The target is a fibroblast growth factor from Scleractinia, possibly a single domain of the protein.

Target sequence: MLMPKSILSHRKRRKESEEDGKSNMGRRRKLYCINGQYLEITDEGRVKGTRNYHSPHVVLELVPVARDLIHIRGVHTGFYLAVNKCGEVYTTMMKNEECIFREKLTRNFYDSYCSHKYSRDNLVLGLMKIGASVTTTRSERFRKEHEGQFITMITF

Starting minibinder sequence: MSKLSKEEKENFLAALEEGREIGKKVLENGGDDKEKLKEARRHLLALMHLYVIRSGDSDDDDDDVEEIKKIYKDLLKIFDEFEKLLK

A model of the two together, with the target as the first chain:
């Protein structure tokens, strides 16, 4: 049993939808970091925090890849979030394995988003106080928890 | 421990208002979809938990605090409705 059956089941459903309606499988969300900022993907493809919740750049789509695994896409711009092996957050128009995040529920009902490809390094998507996006290593466990914890706001 | 800036309070108020509207919409439209109800309930729990954490730092004389408190009371009522549907 090399792969969990729940992942295989989720993948089968996704395959049927992926061919004809990928955007219909996604969840539209705003990632409200509990430090008071929304994650945004700008027209230039930059990832940062903003307090401007009216910005179209804070509207994201969480597209299922498998159980607990997603892509995170800026609805306005089409860029996908990614994390490289150095823990740097970047964006790309072309999906790759670095675009896969694991969505995890924390103890206080917040969500965290970790690199799937680099899971050994426990790279967690976060927003620093100065508005810049950052990932942290597992050795420090988010140095400040509020930087890597989000309320995943449902958006219609 | 740090006190919220005025802009951060405005963002939190907006998040609570949006959470209230989302909760109402899901109750109206998603009554048969247990997974959608569970997701919205979790969203409400997160907002309510953050309110509890931040209420200890609030100045009681602030008008924004009173508005936030009113929305929180509405969120509690909405959460109760989710609990009834998910039993």
């Amino acid at each position: 049993m090399l792969m969990p059956k729940s992942i295989l089941s989720h993948r089968k459903r996704r395959k049927e939808s992926e061919e004809d309606g990928k955007s219909n499988m996604g969840r539209r969300r705003k990632l409200y970091c509990i430090n008071g900022q929304y994650l945004e993907i700008t027209d230039e493809g930059r990832v940062k925090g903003t307090r401007n919740y009216h910005s179209p750049h804070v509207v994201l789509e969480l597209v299922p890849v498998a159980r607990d695994l997603i892509h995170i896409r800026g609805v306005h711009t089409g860029f996908y979030l990614a994390v490289n092996k150095c823990g740097e957050v970047y964006t790309t128009m072309m999906k790759n394995e670095e675009c896969i995040f694991r969505e995890k529920l924390t103890r206080n009902f917040y969500d965290s988003y970790c690199s799937h490809k680099y899971s050994r390094d426990n790279l967690v998507l976060g927003l620093m106080k100065i508005g810049a996006s950052v990932t942290t290593t597992r050795s420090e466990r988010f140095r400040k928890e509020h930087e890597g914890q989000f309320i995943t706001m449902i958006t219609f | 421990m740090s006190k919220l800036s005025k802009e951060e309070k405005e963002n939190f108020l907006a998040a609570l208002e949006e959470g209230r509207e989302i909760g109402k919409k899901v109750l109206e439209n998603g009554g048969d979809d247990k997974e959608k109800l569970k997701e919205a309930r979790r969203h409400l729990l997160a907002l309510m938990h953050l309110y509890v954490i931040r209420s200890g730092d609030s100045d009681d004389d602030d008008d924004d605090v009173e508005e936030i408190k009113k929305i929180y009371k509405d969120l509690l009522k909405i959460f109760d409705e989710f609990e009834k549907l998910l039993k």

All structures and binding effects described here are computational predictions, with no experimental measurements behind them.

The first mutant carries p.Glu39Tyr. In the starting design, Glu39 on the binder's helix 2 forms salt bridges with target Arg27 and Arg29. The edit is predicted to be severely damaging, and no reliable binding mode emerges. Tyrosine is bulkier and uncharged, so the likely cost is the loss of a negative partner for these arginines.

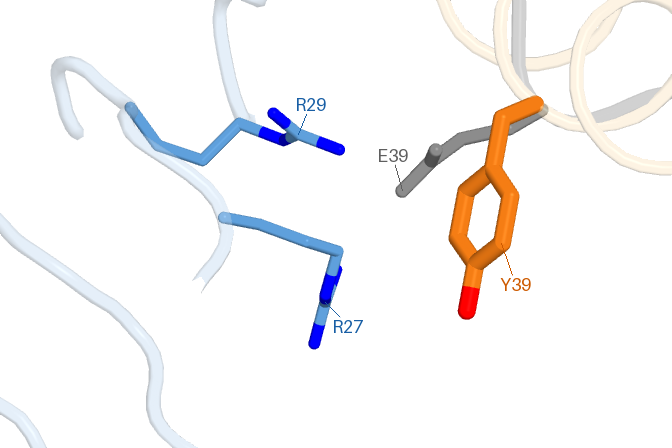
The p.Glu39Tyr edit, overlaid on the earlier pose near Arg27 and Arg29, with the old side chain gray, the new one orange and target residues blue. Each close-up shows one of several predicted models, with close polar atoms joined by dashes; the text follows the consensus of the predictions, so the two can differ.

Further along helix 2, p.Ala46Val changes a residue that nestles against target Phe109, Tyr110 and Ile151. Predicted binding diminishes sharply, and the binder cannot be placed with confidence. Valine suits hydrophobic surroundings, but its branched side chain probably needs more room than this spot offers.

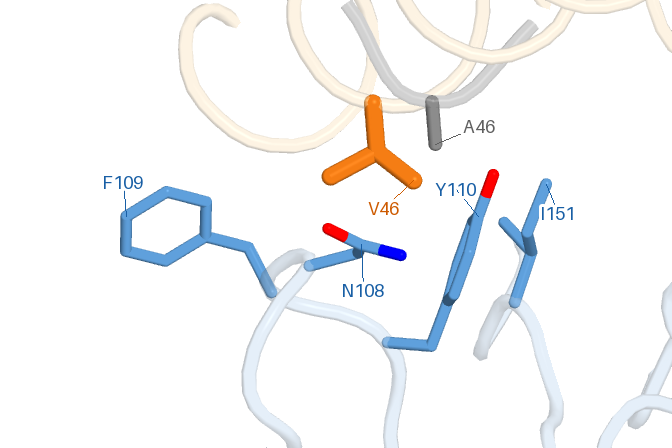
The p.Ala46Val edit beside target Asn108, Phe109, Tyr110 and Ile151.

Its neighbor Leu47, which rests on target Ile151, is changed by p.Leu47Asp. This mutant is a far poorer predicted binder and has no dependable pose. Burying a carboxylate against isoleucine would strip it of water without supplying a polar partner, which plausibly explains the result.

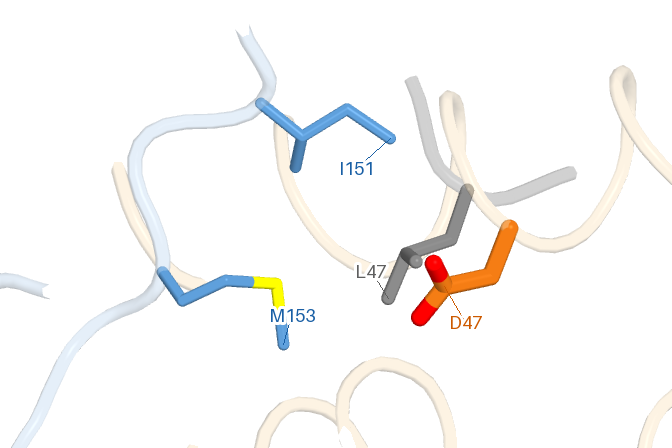
The p.Leu47Asp edit, overlaid on the earlier pose near target Ile151 and Met153.

With p.His49Tyr, one ring replaces another on helix 2. The histidine packs against target Asn108 and Tyr110 and hydrogen-bonds to both. The edit is predicted to diminish binding. Tyrosine keeps the packing and the bond to Asn108 but loses the bond to Tyr110, suggesting that the placement of histidine's ring nitrogens matters.

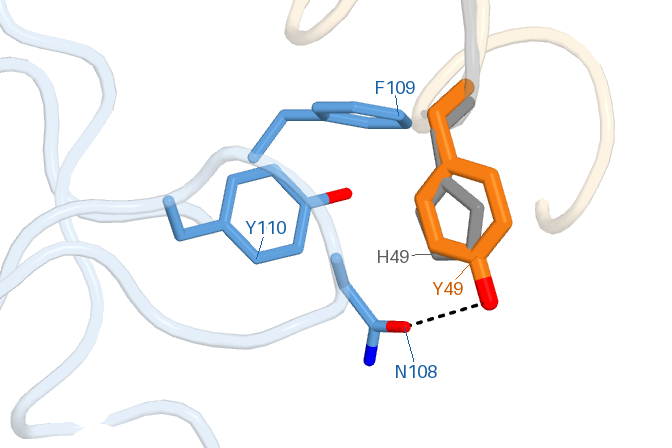
The p.His49Tyr edit beside target Asn108, Phe109 and Tyr110.

On helix 1, p.Glu7Arg reverses the charge of a residue that lies against target Arg51 and forms a salt bridge with it. The change is predicted to be highly damaging. The new arginine makes no lasting contact with the target, probably because attraction to Arg51 has become repulsion.

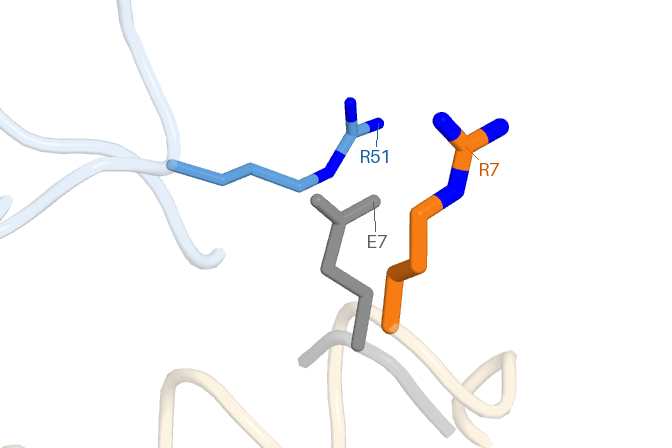
The p.Glu7Arg edit beside target Arg51.

One turn along, p.Asn11Gln lengthens a side chain that hydrogen-bonds to the backbone of target Gly36 and Arg51 and also packs against Arg51. The result is a much poorer predicted binder. Gln11 finds no steady partner and the binder shifts: its Glu8 loses a salt bridge to target Arg51, His49 its bond to Asn108, and Leu50 its contact with Ile151. Backbone partners have little freedom to move, so an extra methylene may put the amide out of register.

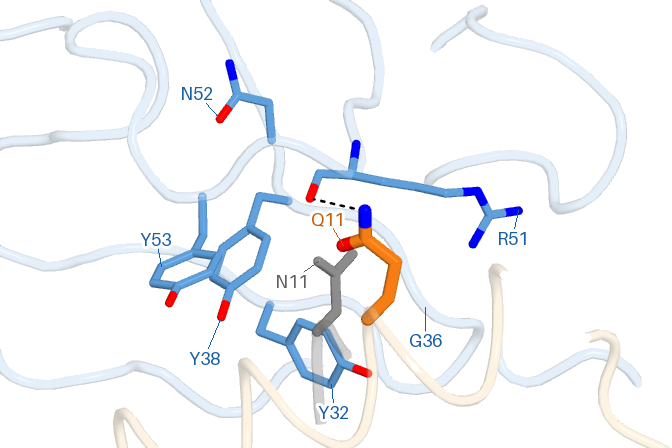
The p.Asn11Gln edit among target Tyr32, Gly36, Tyr38 and Arg51.

The edit p.Leu50Phe enlarges a helix 2 residue that sits on target Ile34 and Ile151. It is predicted to diminish binding greatly. The ring keeps both contacts and also reaches target Tyr32 and Tyr110, while binder Ala15 gains Tyr32 and Glu8 loses its salt bridge to Arg51. The contacts do not readily explain so large a drop, but touching more of the target is evidently no guarantee of a better fit.

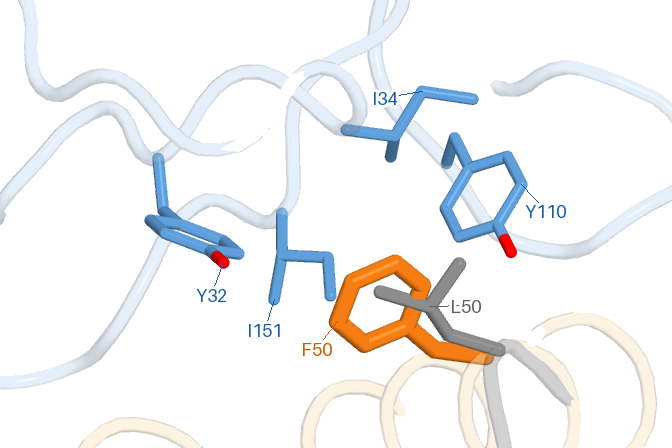
The p.Leu50Phe edit near target Tyr32, Ile34, Tyr110 and Ile151, with the old binder overlaid on the new pose.

At the same position, p.Leu50Met offers target Ile34 and Ile151 a flexible, unbranched chain in place of leucine. This too is predicted to be very damaging, and the placement becomes uncertain. Since both replacements are hydrophobic, the site seems to favor leucine's particular shape.

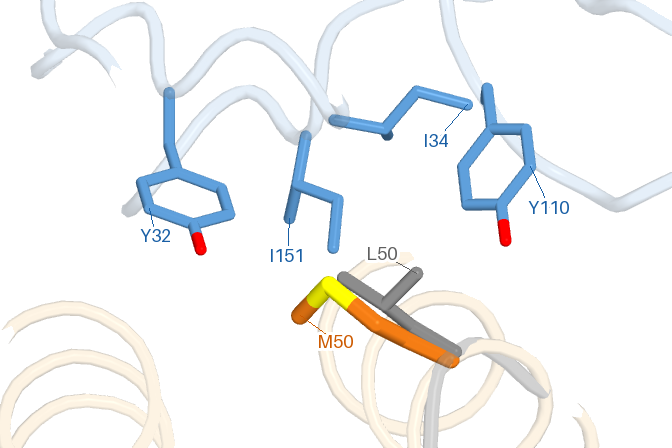
The p.Leu50Met edit, overlaid on the earlier pose near target Tyr32, Ile34, Tyr110 and Ile151.

The next mutant is p.Asn11Lys/p.His43Ile/p.Leu45Ile/p.Arg54Asn. Asn11 bonds to the backbone of target Gly36 and Arg51. On helix 2, His43 touches target Met153, Leu45 touches Phe109, and Arg54 hydrogen-bonds to Tyr32 and the Ile34 backbone. The combination is a far poorer predicted binder, with no credible pose. Disturbing polar anchors on both helices could be responsible, though no single edit can be blamed.

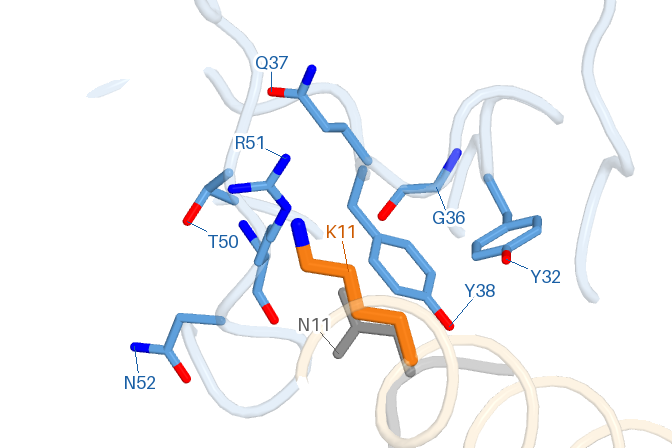
The p.Asn11Lys edit, overlaid on the earlier pose near target Tyr32, Gly36, Tyr38 and Arg51.

With p.Ala46Gly, the methyl group facing target Phe109, Tyr110 and Ile151 is removed. The edit is predicted to boost binding, and this mutant replaces the starting design as the incumbent. Glycine only grazes those residues. Binder His43 gains a hydrogen bond to the backbone of target Ile154, while His49 loses its bond to Asn108. Glycine usually costs helix stability, but together with the valine result this suggests a tight spot where less bulk lets the helix settle better.

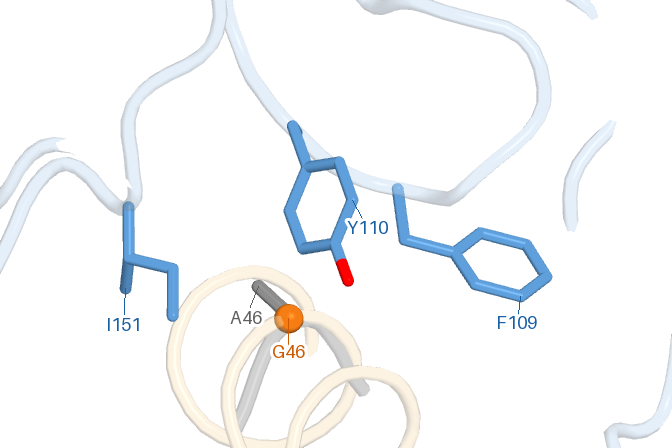
The p.Ala46Gly edit near target Phe109, Tyr110 and Ile151, with the old binder overlaid on the new pose.

Onto this incumbent go p.Ala14Tyr/p.Ala15Phe/p.Arg42Phe/p.Met48Glu. On helix 1, Ala14 touches target Tyr53 and Ala15 touches Met153. On helix 2, Arg42 lies near the like-charged target Arg11, packs on Leu105 and pairs with Asp111, while Met48 has no steady target contact. Predicted binding is greatly diminished, and no convincing complex forms. Crowding at the alanine positions and loss of the salt bridge are both possible causes.

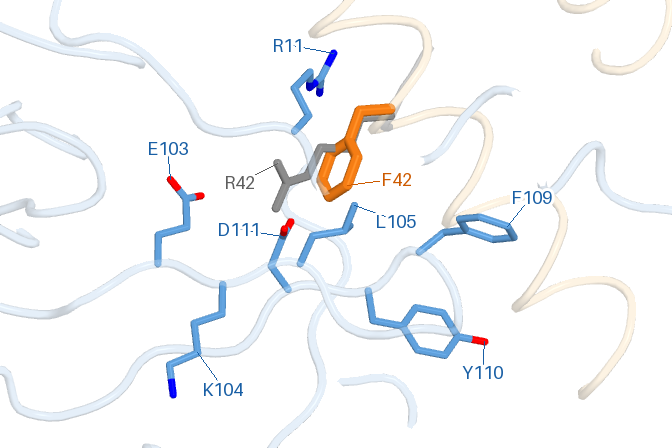
The p.Arg42Phe edit, overlaid on the earlier pose near target Arg11, Leu105, Phe109 and Asp111.

A single edit, p.Ala15His, puts a ring where alanine meets target Met153. It is predicted to be strongly damaging. His15 packs against target Tyr32 and Met153 and hydrogen-bonds to Tyr38, but the binder moves. Despite some fresh contacts elsewhere, its Asn11 loses the bond to Gly36 and the packing on Arg51, and its His43 loses the bond to Ile154. The larger side chain probably levers the binder out of position.

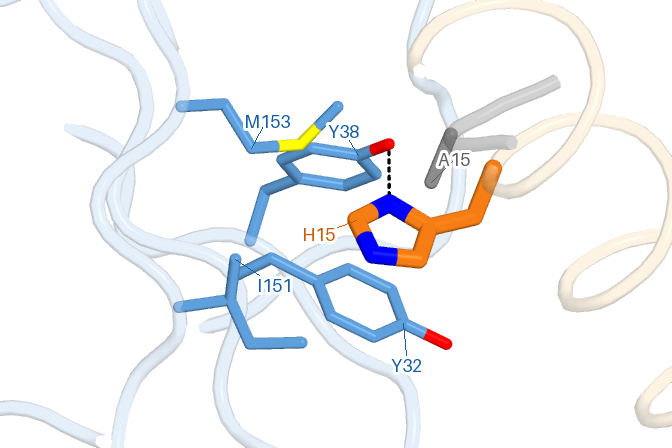
The p.Ala15His edit among target Tyr32, Tyr38, Ile151 and Met153.

On helix 3, p.Glu81Lys reverses a charge that makes no steady contact with the target. The mutant is a much poorer predicted binder and lacks a trustworthy pose. Interface contacts do not explain this. An effect on the binder's fold, or on its overall attraction to a target rich in basic residues, is conceivable.

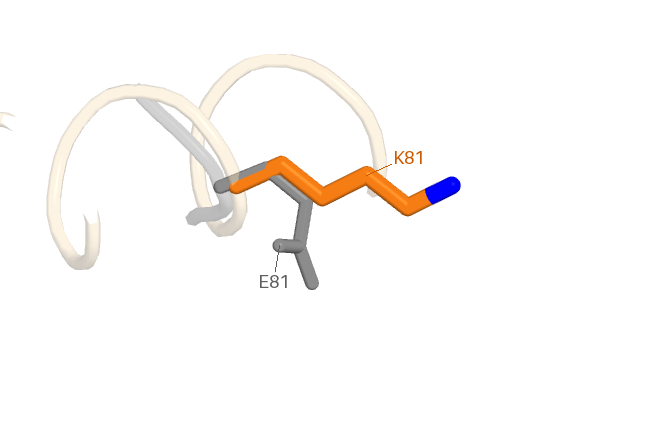
The p.Glu81Lys edit, overlaid on the earlier pose, with no target residue close enough to draw.

Another mutant combines p.Arg41Tyr/p.Leu45Phe/p.Leu50Phe/p.Tyr72Leu. Leu45 rests on target Phe109, and Leu50 packs on Ile34 and Ile151 while its backbone bonds to Tyr110. Arg41 on helix 2 and Tyr72 on helix 3 have no regular target partners. The set is predicted to be severely damaging, leaving the binding mode unresolved. Phe50 fared badly alone and may contribute here, but the effects cannot be separated.

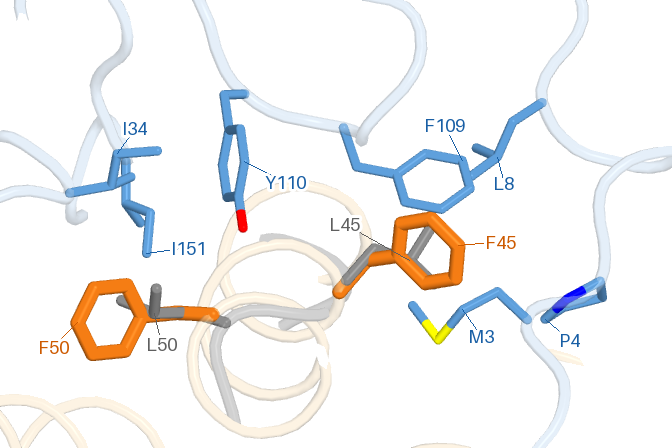
The p.Leu50Phe and p.Leu45Phe edits, overlaid on the earlier pose near target Ile34, Phe109, Tyr110 and Ile151.

In p.Ala15Tyr/p.Ala40Val/p.Met48Phe/p.His49Asn, the old Ala15 touches target Met153, Ala40 on helix 2 brushes Ile154, and Met48 has no steady partner. His49 packs on target Asn108 and Tyr110 and bonds to the latter. Predicted binding falls steeply, with no reliable placement. A ring at position 15 and removal of His49 have each been unfavorable before, so both are suspects.

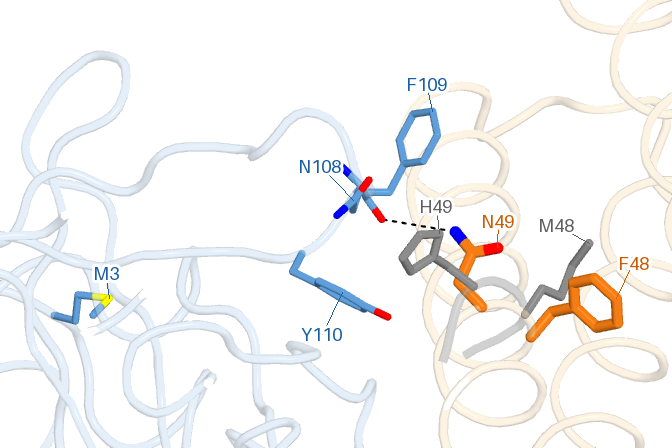
The p.His49Asn and p.Met48Phe edits near target Met3, Asn108, Phe109 and Tyr110.

Next comes p.Glu10Val/p.Ala14Glu/p.Leu45His/p.Val52Leu. On helix 1, Glu10 skims target Tyr53 and Ala14 packs against it; on helix 2, Leu45 meets Phe109 and Val52 grazes Met1. This is a far poorer predicted binder. Glu14 packs on Tyr53 and adds a hydrogen bond, His45 stays on Phe109, and Val10 and Leu52 make no lasting contact. The binder shifts and its Asn11 no longer packs on target Arg51, so the new bond may come at the expense of the overall fit.

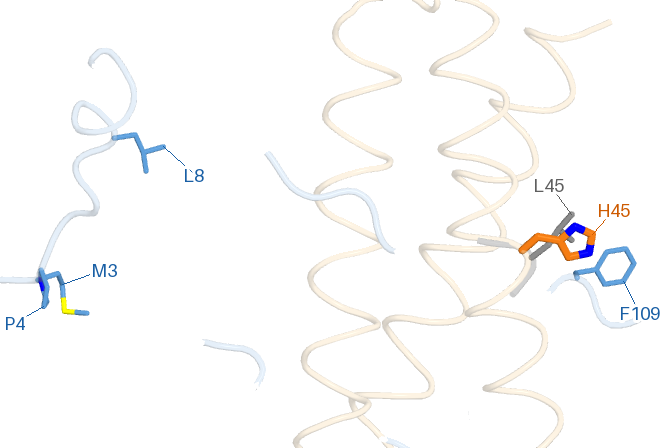
The p.Leu45His edit near target Met3, Pro4, Leu8 and Phe109.

The mutant p.Glu8Leu/p.Phe12Leu/p.Leu45Ile/p.Val52Gln also spans both helices. Glu8 packs on target Arg51 and forms salt bridges with it and Lys129. Phe12 brushes target Tyr32, Leu45 meets Phe109, and Val52 grazes Met1. The edits are predicted to diminish binding drastically. Of the new residues, only Ile45 holds a target contact, with Phe109. The pose changes, Asn11 loses its bonds to the target backbone, and Ala15 leaves Met153. Removing Glu8's charge may loosen helix 1, although that edit is not tested alone.

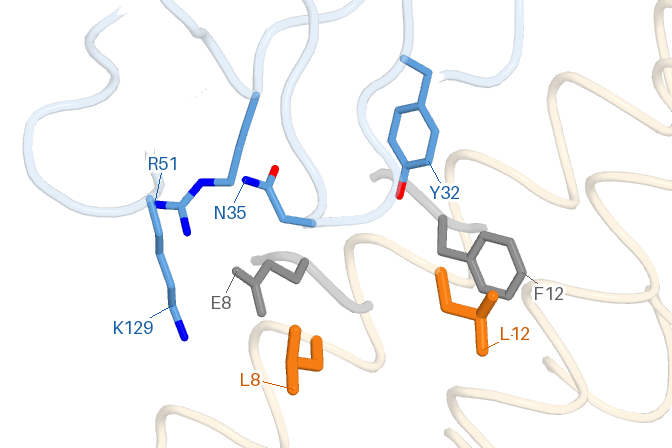
The p.Glu8Leu and p.Phe12Leu edits near target Tyr32, Asn35, Arg51 and Lys129.

In p.Asn11Ser/p.Phe12Leu/p.Ile22Thr/p.His43Met, the old Asn11 bonds to the backbone of target Gly36 and Arg51 and packs on Tyr38 and Arg51. Phe12 brushes Tyr32, Ile22 on helix 1 touches Ile154 and Phe156, and His43 packs on Met153 and Ile154 while bonding to the Ile154 backbone. The combination is predicted to be advantageous and becomes the incumbent.

Ser11 packs on target Gly36, keeps the bond to its backbone and adds one to Tyr32. Leu12 still only brushes Tyr32, Thr22 retains Phe156, and Met43 packs on Met153 and Ile154 without the hydrogen bond. As the binder shifts, its Ala15 moves from Met153 to Tyr32, Glu18 packs on Lys30, Arg42 packs on Phe109, and Glu8 gives up its salt bridge to Arg51. Smaller side chains may let helix 1 seat more snugly, but the credit belongs to the set.

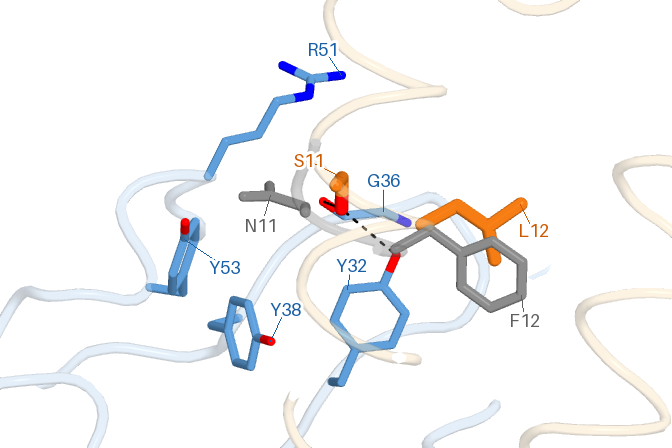
The p.Asn11Ser and p.Phe12Leu edits among target Tyr32, Gly36, Tyr38, Arg51 and Tyr53.

The best design overall carries p.Asn11Ser/p.Phe12Leu/p.Ile22Thr/p.His43Met/p.Ala46Gly. It has a confidently modelled interface and is a far better predicted binder than the starting design.

Final sequence: MSKLSKEEKESLLAALEEGRETGKKVLENGGDDKEKLKEARRMLLGLMHLYVIRSGDSDDDDDDVEEIKKIYKDLLKIFDEFEKLLK

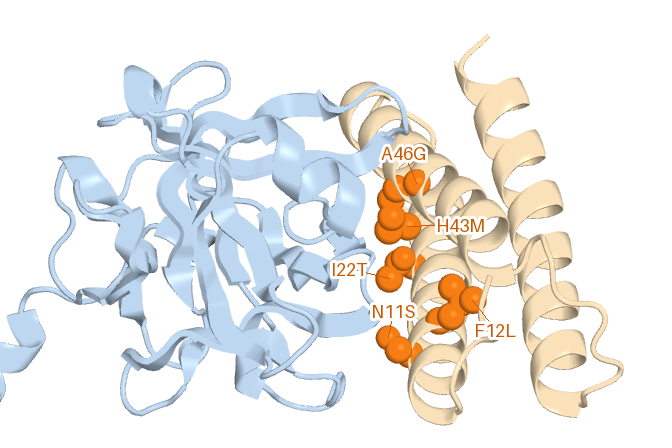
The final complex, with the target pale blue, the binder pale orange and side chains that differ from the start as orange spheres.

For this target, the predictions favor a binder whose helix 2 fits closely over a hydrophobic surface. Binder Leu47 and Leu50 cover target Ile151, with Leu50 also reaching Tyr32 and Ile34. Met43 lies on Met153 and Ile154, Leu45 lies on Phe109, and position 46 does best as glycine. Polar contacts border this patch: binder His49 with target Tyr110, Arg42 with Asp111, Glu39 with Arg29, and Arg54 with the Ile34 backbone.

On helix 1, the predictions favor a short hydrogen-bonding residue at position 11, facing target Tyr32 and Gly36, and alanine at position 15. Binder Glu8 and Glu18 pair with target Lys129 and Lys30, while Ala14 rests on Tyr53, and Thr22 and Lys25 on Phe156. The modelled results argue against added bulk at binder positions 11, 15 and 46, a negative charge at 47, replacing Leu50 or His49, removing the acid at 39, and reversing the charge at 7 or even at the distant position 81.